# Side-chain replacements in a nanobody against an archaeal PIN domain protein

The nanobody covers a surface of helices and connecting loops on a PIN domain-containing protein from unclassified Euryarchaeota. This surface mixes exposed backbone, nonpolar side chains and several arginines. All structures and binding effects described here are computed, and none has been measured.

Target sequence: MKVFLDANAVLKRYVAERGSDAMARVFLAADGGRVSLHYSLWTLGECLGVLDRLDRQGRLAPGGLARGRRALLGESARLVRLGVLLIGPLRARLVRRSWTLLLKHRLYQADAVQIATALHARADVLLTSDARVAVAAAAEGLRTLDPETQGSEVAKMLRE

Starting nanobody: QVQLVESGGGLVQAGDSLRVSCAGSGFTFSRTAMGWFRQAPGKEREFVASIGPFGVGLYADSVRGRFTISRDNAESMMYLQMNSLKPEDTAVYYCAANGVLLNGQPLSSGYDYWGQGTQVTVSS

Predicted structure:
């Protein structure tokens, strides 16, 4: 089972918000070798940008940006070493392919890159809480689940 | 046997500080995201703050800059330090656990486990 995560799904692992329980289960399953996780190298940059924005807005507790960055990058490195996380590179051909998706679905470039990366990886499911990403990915034939609203479906998917 | 027990509420004056605590038992506290919610009389329960298993705390806009959330995984405790209290902070404060785990097995989804609440009253 190849599970692709967009940036909002990855962030739920590290910032406690709606859907964090579903994402905790996803990462636990990956740690046990039951699923493989996939996200784009762009996804890491998106996550760092959101953490920075939350910090600038006063929404993170003191030291939260540093702790969040350390957790995100440290866990990602560990899961890559275990062979249960693959981080898709930003190859020029992939980025160019994402422009078709961007124009077809009226997406921001970052969202289009994440969908293009999921399609290239032949992901079995894309986890996202962004409705525009979910609709666009579904139109491209990807199964999508929202960890905020479909936590029971995520749990079922992890059991096969 | 999942239990969440709040303590530390009370009556204080506007501008004062107060710390409320939450003791968790019957689940793997260190791997569980925790949250504080509050409910004023006649109002819906609202989010105050959360803290993930990696120690990243997140605040609602209404309390940012005034409240500090923390956790002590060794003691299975979560804290909310409330400074510069205002009368509108008057509420019952609830501790909640999101996606409780025991020995790596999920016991719940979402915020299914709640404490009984502790009353915080801020007088003018």
């Amino acid at each position: 089972m190849k599970v692709f995560l967009d940036a909002n799904a990855v962030l739920k692992r590290y910032v406690a918000e709606r859907g964090s329980d579903a994402m905790a289960r996803v990462f636990l399953a990956a740690d046990g070798g039951r699923v493989s996780l996939h996200y784009s190298l762009w996804t890491l940059g998106e996550c760092l940008g959101v953490l920075d924005r939350l910090d600038r807005q006063g929404r993170l507790a003191p030291g939260g940006l540093a702790r969040g960055r350390r957790a995100l990058l440290g866990e990602s490195a560990r899961l890559v070493r275990l062979g249960v996380l693959l981080i898709g590179p930003l190859r020029a051909r992939l980025v160019r392919r994402s422009w078709t998706l961007l124009l077809k679905h009226r997406l921001y470039q970052a969202d289009a890159v994440q969908i293009a990366t999921a399609l290239h990886a032949r992901a079995d499911v894309l986890l996202t809480s962004d409705a525009r990403v979910a609709v666009a990915a579904a139109a491209e034939g990807l199964r999508t689940l929202d960890p905020e609203t479909q936590g029971s479906e995520v749990a079922k998917m992890l059991r096969e | 046997q999942v239990q969440l027990v709040e303590s530390g509420g009370g009556l204080v004056q506007a501008g004062d500080s107060l710390r409320v605590s939450c003791a968790g038992s019957g689940f793997t506290f260190s791997r569980t995201a925790m949250g504080w919610f509050r409910q004023a009389p006649g109002k819906e329960r609202e989010f105050v703050a959360s803290i993930g298993p990696f120690g990243v705390g997140l605040y609602a806009d209404s309390v940012r800059g005034r409240f500090t959330i923390s956790r002590d995984n060794a003691e299975s405790m979560m804290y909310l330090q409330m400074n510069s209290l205002k009368p509108e902070d008057t509420a019952v404060y609830y501790c909640a656990a999101n996606g409780v785990l025991l020995n790596g097995q999920p016991l719940s989804s979402g915020y299914d486990y709640w404490g009984q609440g502790t009353q915080v009253t801020v007088s003018s």

Initially, CDR2 lies against target Arg13 to Ala16 and the region from target Leu54 to Ala71, while CDR3 reaches target Asp21 and Arg25. Each candidate is compared with its parent, the best design so far. Residues belong to the binder unless assigned to the target.

## 1. Arg31Val, Ala33Leu, Leu58Tyr

In CDR1, Arg31 grazes target Leu28 and Ala33 grazes target Ala16. Leu58 in CDR2 rests against target Val15, Leu54 and Arg59. Predicted binding is much weaker, and no reliable complex emerges. Tyrosine may crowd the leucine's site, though the CDR1 replacements could also contribute.

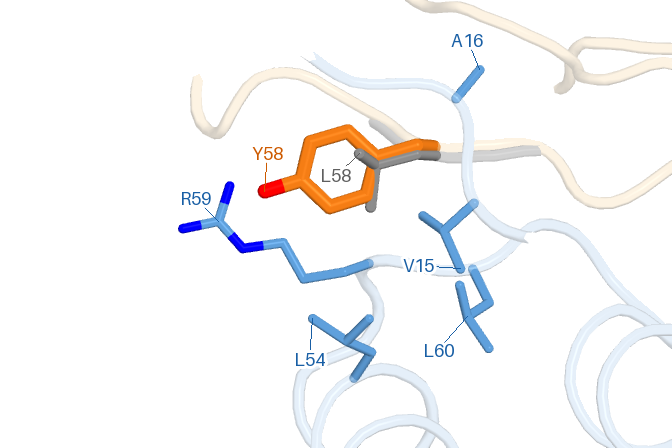
Leu58Tyr, with the old side chain gray, the new one orange, and target residues including Val15, Leu54 and Arg59 blue. Here and below, any dashes link polar atoms that lie close in one sampled model; the discussion ignores those that don't recur across predictions.

## 2. Ser50Leu, Ile51Phe, Leu58Ala

Within CDR2, Ser50 hydrogen-bonds to the backbone of target Ala16, Ile51 skims that residue, and Leu58 meets target Val15, Leu54 and Arg59. The calculation strongly disfavors this candidate and leaves its placement uncertain. Losing both the serine hydroxyl and much of the nonpolar bulk at position 58 is a plausible cause.

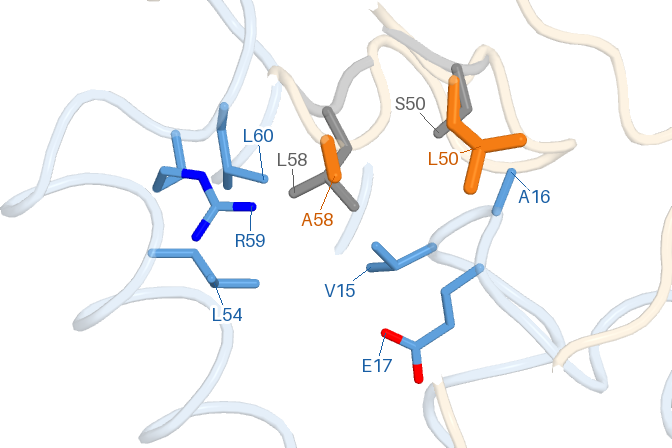
Leu58Ala and Ser50Leu, overlaid on the parent's pose near target Val15, Ala16 and Leu54.

## 3. Phe54Asp, Gly104Gln, Pro106Ile

Phe54 in CDR2 lies against target Arg13, Tyr14 and Ala71. In CDR3, Gly104 brushes target Leu28 and Pro106 contacts target Arg25. Predicted affinity decreases sharply, with no dependable binding mode. A short carboxylate probably substitutes poorly for the aromatic ring, but its effect is not isolated.

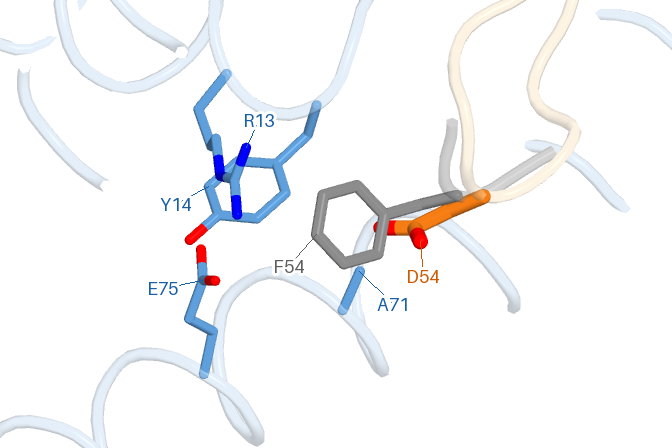
Phe54Asp, overlaid on the parent's pose beside target Arg13, Tyr14, Ala71 and Glu75.

## 4. Gly52Ser, Leu101Asp, Leu102Ser

Gly52 in CDR2 scarcely reaches target Ala16, and the two CDR3 leucines make no lasting target contact. Predicted binding is stronger, and this candidate becomes the parent.

Ser52 now hydrogen-bonds to the backbone of target Tyr14, and Asn98 to that of target Asp21. Positions 101 and 102 remain unengaged. The new bonds may explain the gain, although the replacements are tested together.

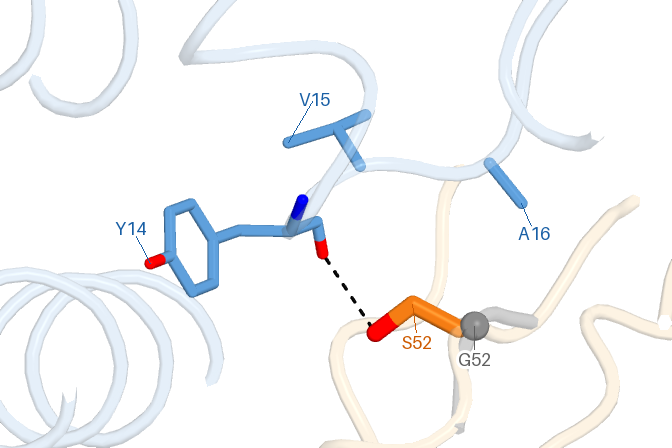
Gly52Ser beside target Tyr14, Val15 and Ala16.

## 5. Phe54Tyr, Gly57Pro, Asn98Asp

Phe54 contacts target Arg13, Tyr14 and Ala71, Gly57 in CDR2 pairs backbone to backbone with target Ala61, and Asn98 in CDR3 bonds to target Asp21. The combination is expected to hurt greatly, and the complex is poorly defined. Proline lacks an amide hydrogen and restricts the backbone, while Asp98 may repel target Asp21, so either could contribute.

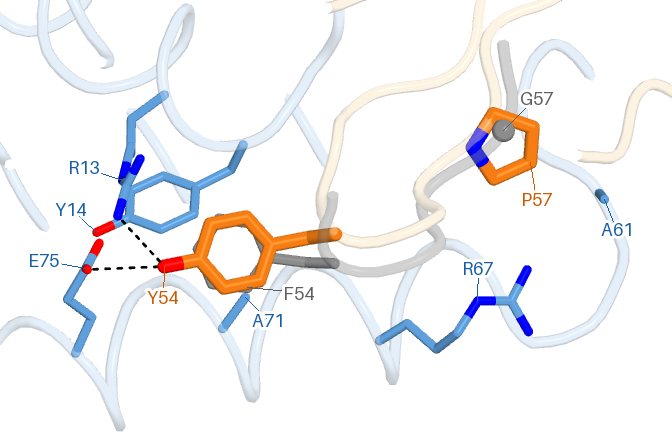
Phe54Tyr and Gly57Pro near target Arg13, Tyr14, Ala61 and Ala71.

## 6. Asn98Leu

Asn98 sits against target Asp21 and hydrogen-bonds to its backbone. Predicted affinity is essentially unchanged, so the parent stays. Leucine keeps the contact without the bond, suggesting that this bond is dispensable.

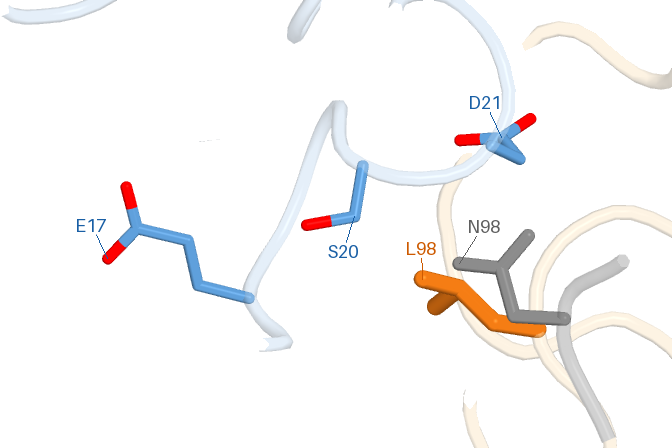
Asn98Leu beside target Glu17, Ser20 and Asp21.

## 7. Val56Ile

Val56 in CDR2 leans on target Arg67. The calculation shows no clear preference, and valine is retained. Isoleucine additionally reaches target Tyr14 and Gly68, but the wider contact brings no evident benefit.

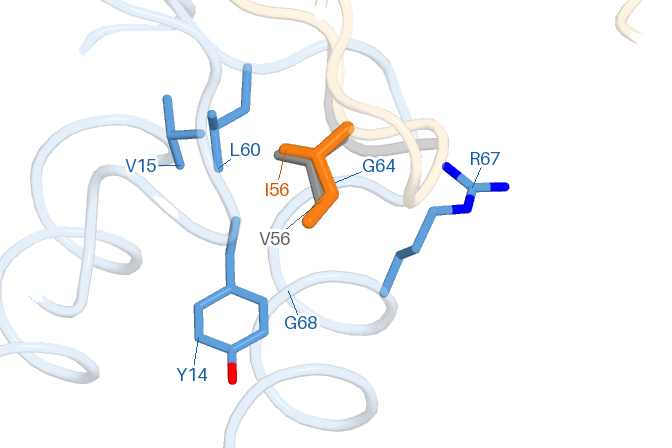
Val56Ile near target Tyr14, Arg67 and Gly68.

## 8. Ser52Glu, Leu58Tyr, Pro106Tyr

Ser52 bonds to the backbone of target Tyr14, Leu58 sits among target Val15, Leu54 and Arg59, and Pro106 meets target Arg25. Predicted binding is far weaker, and the nanobody cannot be placed reliably. All three side chains grow, so crowding is a reasonable inference.

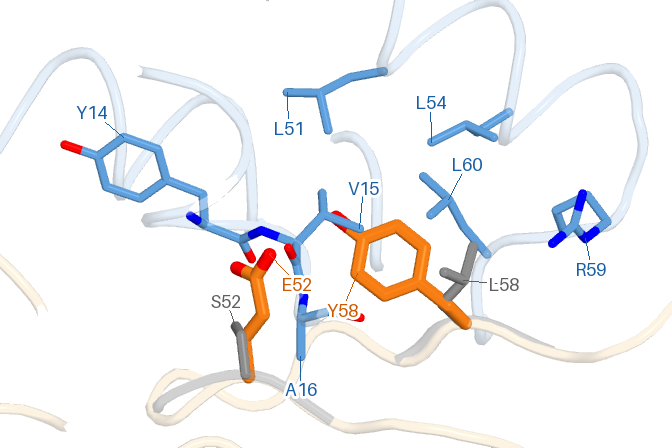
Leu58Tyr and Ser52Glu, overlaid on the parent's pose near target Tyr14, Val15, Leu54 and Arg59.

## 9. Ser52Ala

This replacement removes the hydroxyl that bonds to the backbone of target Tyr14. Predicted affinity decreases steeply, leaving no trustworthy pose. The hydroxyl appears important, although its loss may not be the whole explanation, since the starting design docks with glycine here.

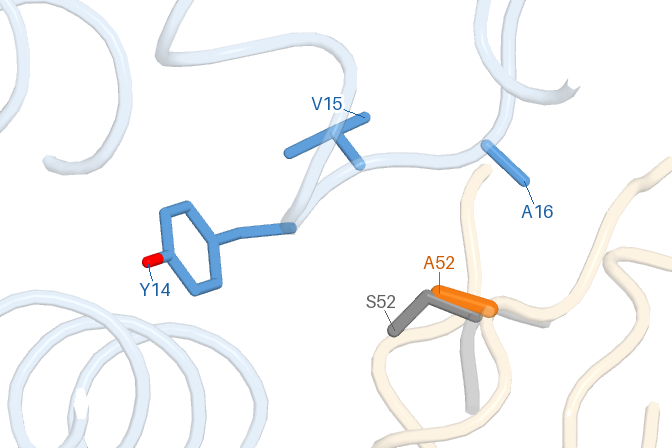
Ser52Ala beside target Tyr14, Val15 and Ala16.

## 10. Asn98Leu, Leu107Gly, Ser108Leu

In the parent's CDR3, Asn98 bonds to the backbone of target Asp21, Leu107 grazes that residue, and Ser108 only brushes target Asp21 and Arg25. The calculation favors this candidate, and all three replacements carry forward.

Leu108 settles against target Asp21, Ala22, Arg25 and Gly151, and Leu98 against target Ser20 and Asp21. Gly107 makes only faint contact, and Pro106 loosens from target Arg25. Because Asn98Leu alone is neutral, added packing at position 108 is a likely contributor, perhaps helped by glycine's flexibility.

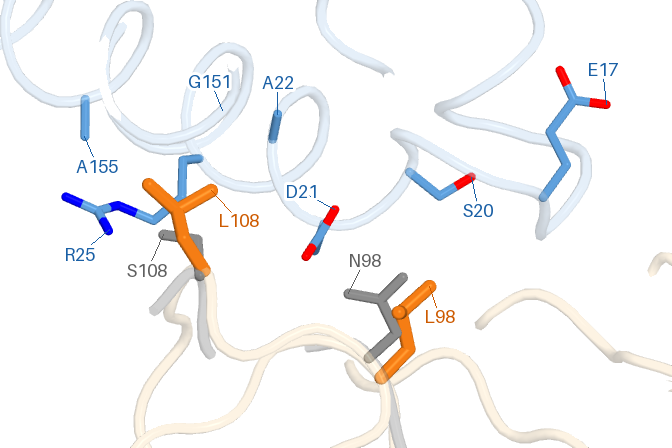
Asn98Leu and Ser108Leu near target Ser20, Asp21, Ala22, Arg25 and Gly151.

## 11. Ser52Asp, Phe54Leu, Gly107Met

Ser52 and Phe54 both engage target Tyr14, with the ring also meeting target Arg13 and Ala71. Gly107 skims target Asp21 and Arg25. These replacements are expected to hurt badly, and no clear binding mode remains. A charge beside the target backbone and loss of the flat ring are both possible causes.

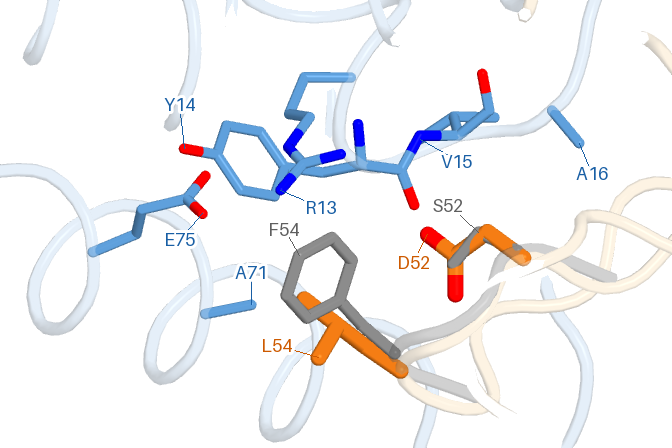
Phe54Leu and Ser52Asp, overlaid on the parent's pose near target Arg13, Tyr14 and Ala71.

## 12. Ser50Tyr, Pro106Gly, Leu108Phe

Ser50 bonds to the backbone of target Ala16, Pro106 lightly touches target Arg25 and Leu28, and Leu108 covers the patch around target Ala22. Predicted binding becomes much weaker, with an unresolved interface. The rings may be too bulky for these sites, and glycine may loosen CDR3.

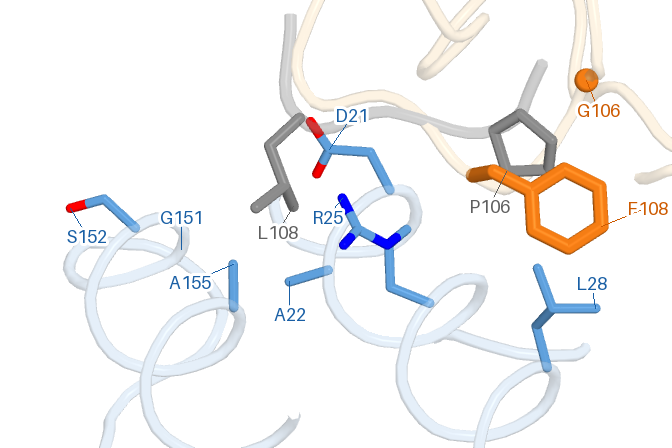
Leu108Phe and Pro106Gly, overlaid on the parent's pose near target Ala22, Arg25, Leu28 and Gly151.

## 13. Ser52Tyr, Pro106Ala, Ser109Val

Ser52 bonds to target Tyr14. In CDR3, Pro106 grazes target Arg25 and Leu28, and Ser109 grazes target Asp21. The candidate is heavily disfavored by the calculation, which finds no convincing complex. Tyrosine probably cannot reproduce serine's close approach to the backbone, though the other replacements may share responsibility.

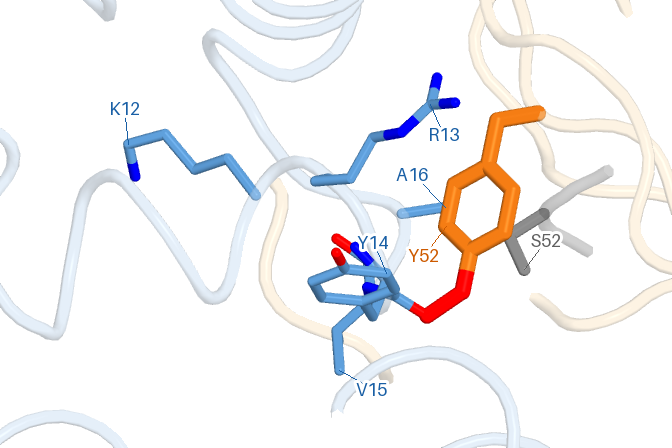
Ser52Tyr beside target Lys12 through Ala16.

## 14. Asp112Ala

Asp112 in CDR3 has no persistent contact with the target. Predicted affinity increases, making this candidate the parent. Ala112 is likewise unengaged, and Leu98 loses its packing against target Ser20, so the contacts do not explain the gain.

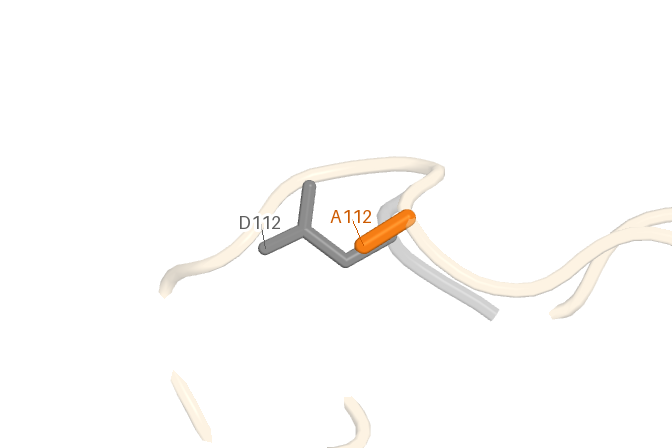
Asp112Ala, with no target residue close enough to be drawn.

## 15. Ser52Asp

Ser52 rests against target Tyr14 and hydrogen-bonds to its backbone. Predicted binding is far weaker. Asp52 still touches that residue but loses the bond, and the backbone of Gly55 loses its bond to target Arg67. Unlike serine, charged aspartate cannot donate a side-chain hydrogen bond, a likely reason that also fits the alanine result.

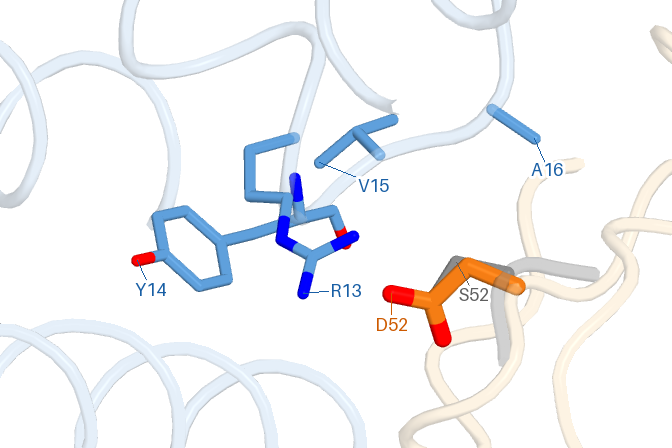
Ser52Asp beside target Arg13 through Ala16.

## 16. Val100Pro, Asp101Glu, Ser109Gly

In CDR3, Val100 and Asp101 lack stable target contacts, while Ser109 just reaches target Asp21. The calculation strongly disfavors the combination.

The backbone of Pro100 gains a hydrogen bond to target Arg25. However, Leu108 loses its packing against target Asp21 and Ala22, and Gly110 loses its backbone bond to target Asp21. Proline and glycine may reshape the loop at the expense of these contacts.

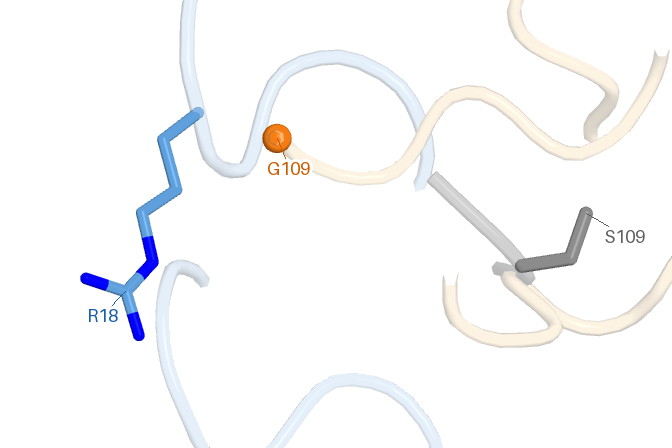
Ser109Gly near target Arg18, with the parent overlaid on the candidate's pose.

## The resulting design and the target's preferences

Candidate 14 is the best overall, carrying Gly52Ser, Asn98Leu, Leu101Asp, Leu102Ser, Leu107Gly, Ser108Leu and Asp112Ala. Its predicted binding is much stronger than the starting nanobody's, and its interface is modelled with confidence.

Final sequence: QVQLVESGGGLVQAGDSLRVSCAGSGFTFSRTAMGWFRQAPGKEREFVASISPFGVGLYADSVRGRFTISRDNAESMMYLQMNSLKPEDTAVYYCAALGVDSNGQPGLSGYAYWGQGTQVTVSS

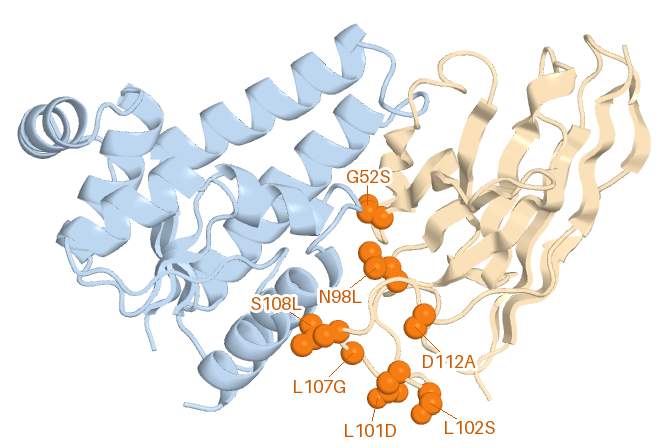
The whole final complex, with the target pale blue, the binder pale orange and side chains that differ from the start as orange spheres.

The predictions favor a CDR2 that hydrogen-bonds to exposed target backbone. Small hydroxyl side chains at positions 50 and 52 reach target Ala16 and Tyr14, respectively, with single replacements supporting serine only at 52. The backbones of Gly55, Gly57 and Tyr59 bond to target Arg67, Ala61 and Arg59. Aromatic Phe54, aliphatic Leu58 and either valine or isoleucine at 56 supply packing. From the framework, Asp61 forms a salt bridge with target Arg59, and Arg64 bonds to the backbone of target Gln57.

In CDR3, the favored arrangement places Leu108 against target Asp21, Ala22 and Gly151 and preserves the backbone bond from Gly110 to target Asp21. Position 98 accepts asparagine or leucine, and alanine is preferred to aspartate at 112.

The predictions argue most directly against alanine or aspartate at 52. They also disfavor candidates with bulky residues at 50, replacements of Phe54 or Leu58, proline at 57 or 100, or phenylalanine at 108, although each of these is tested only alongside other changes.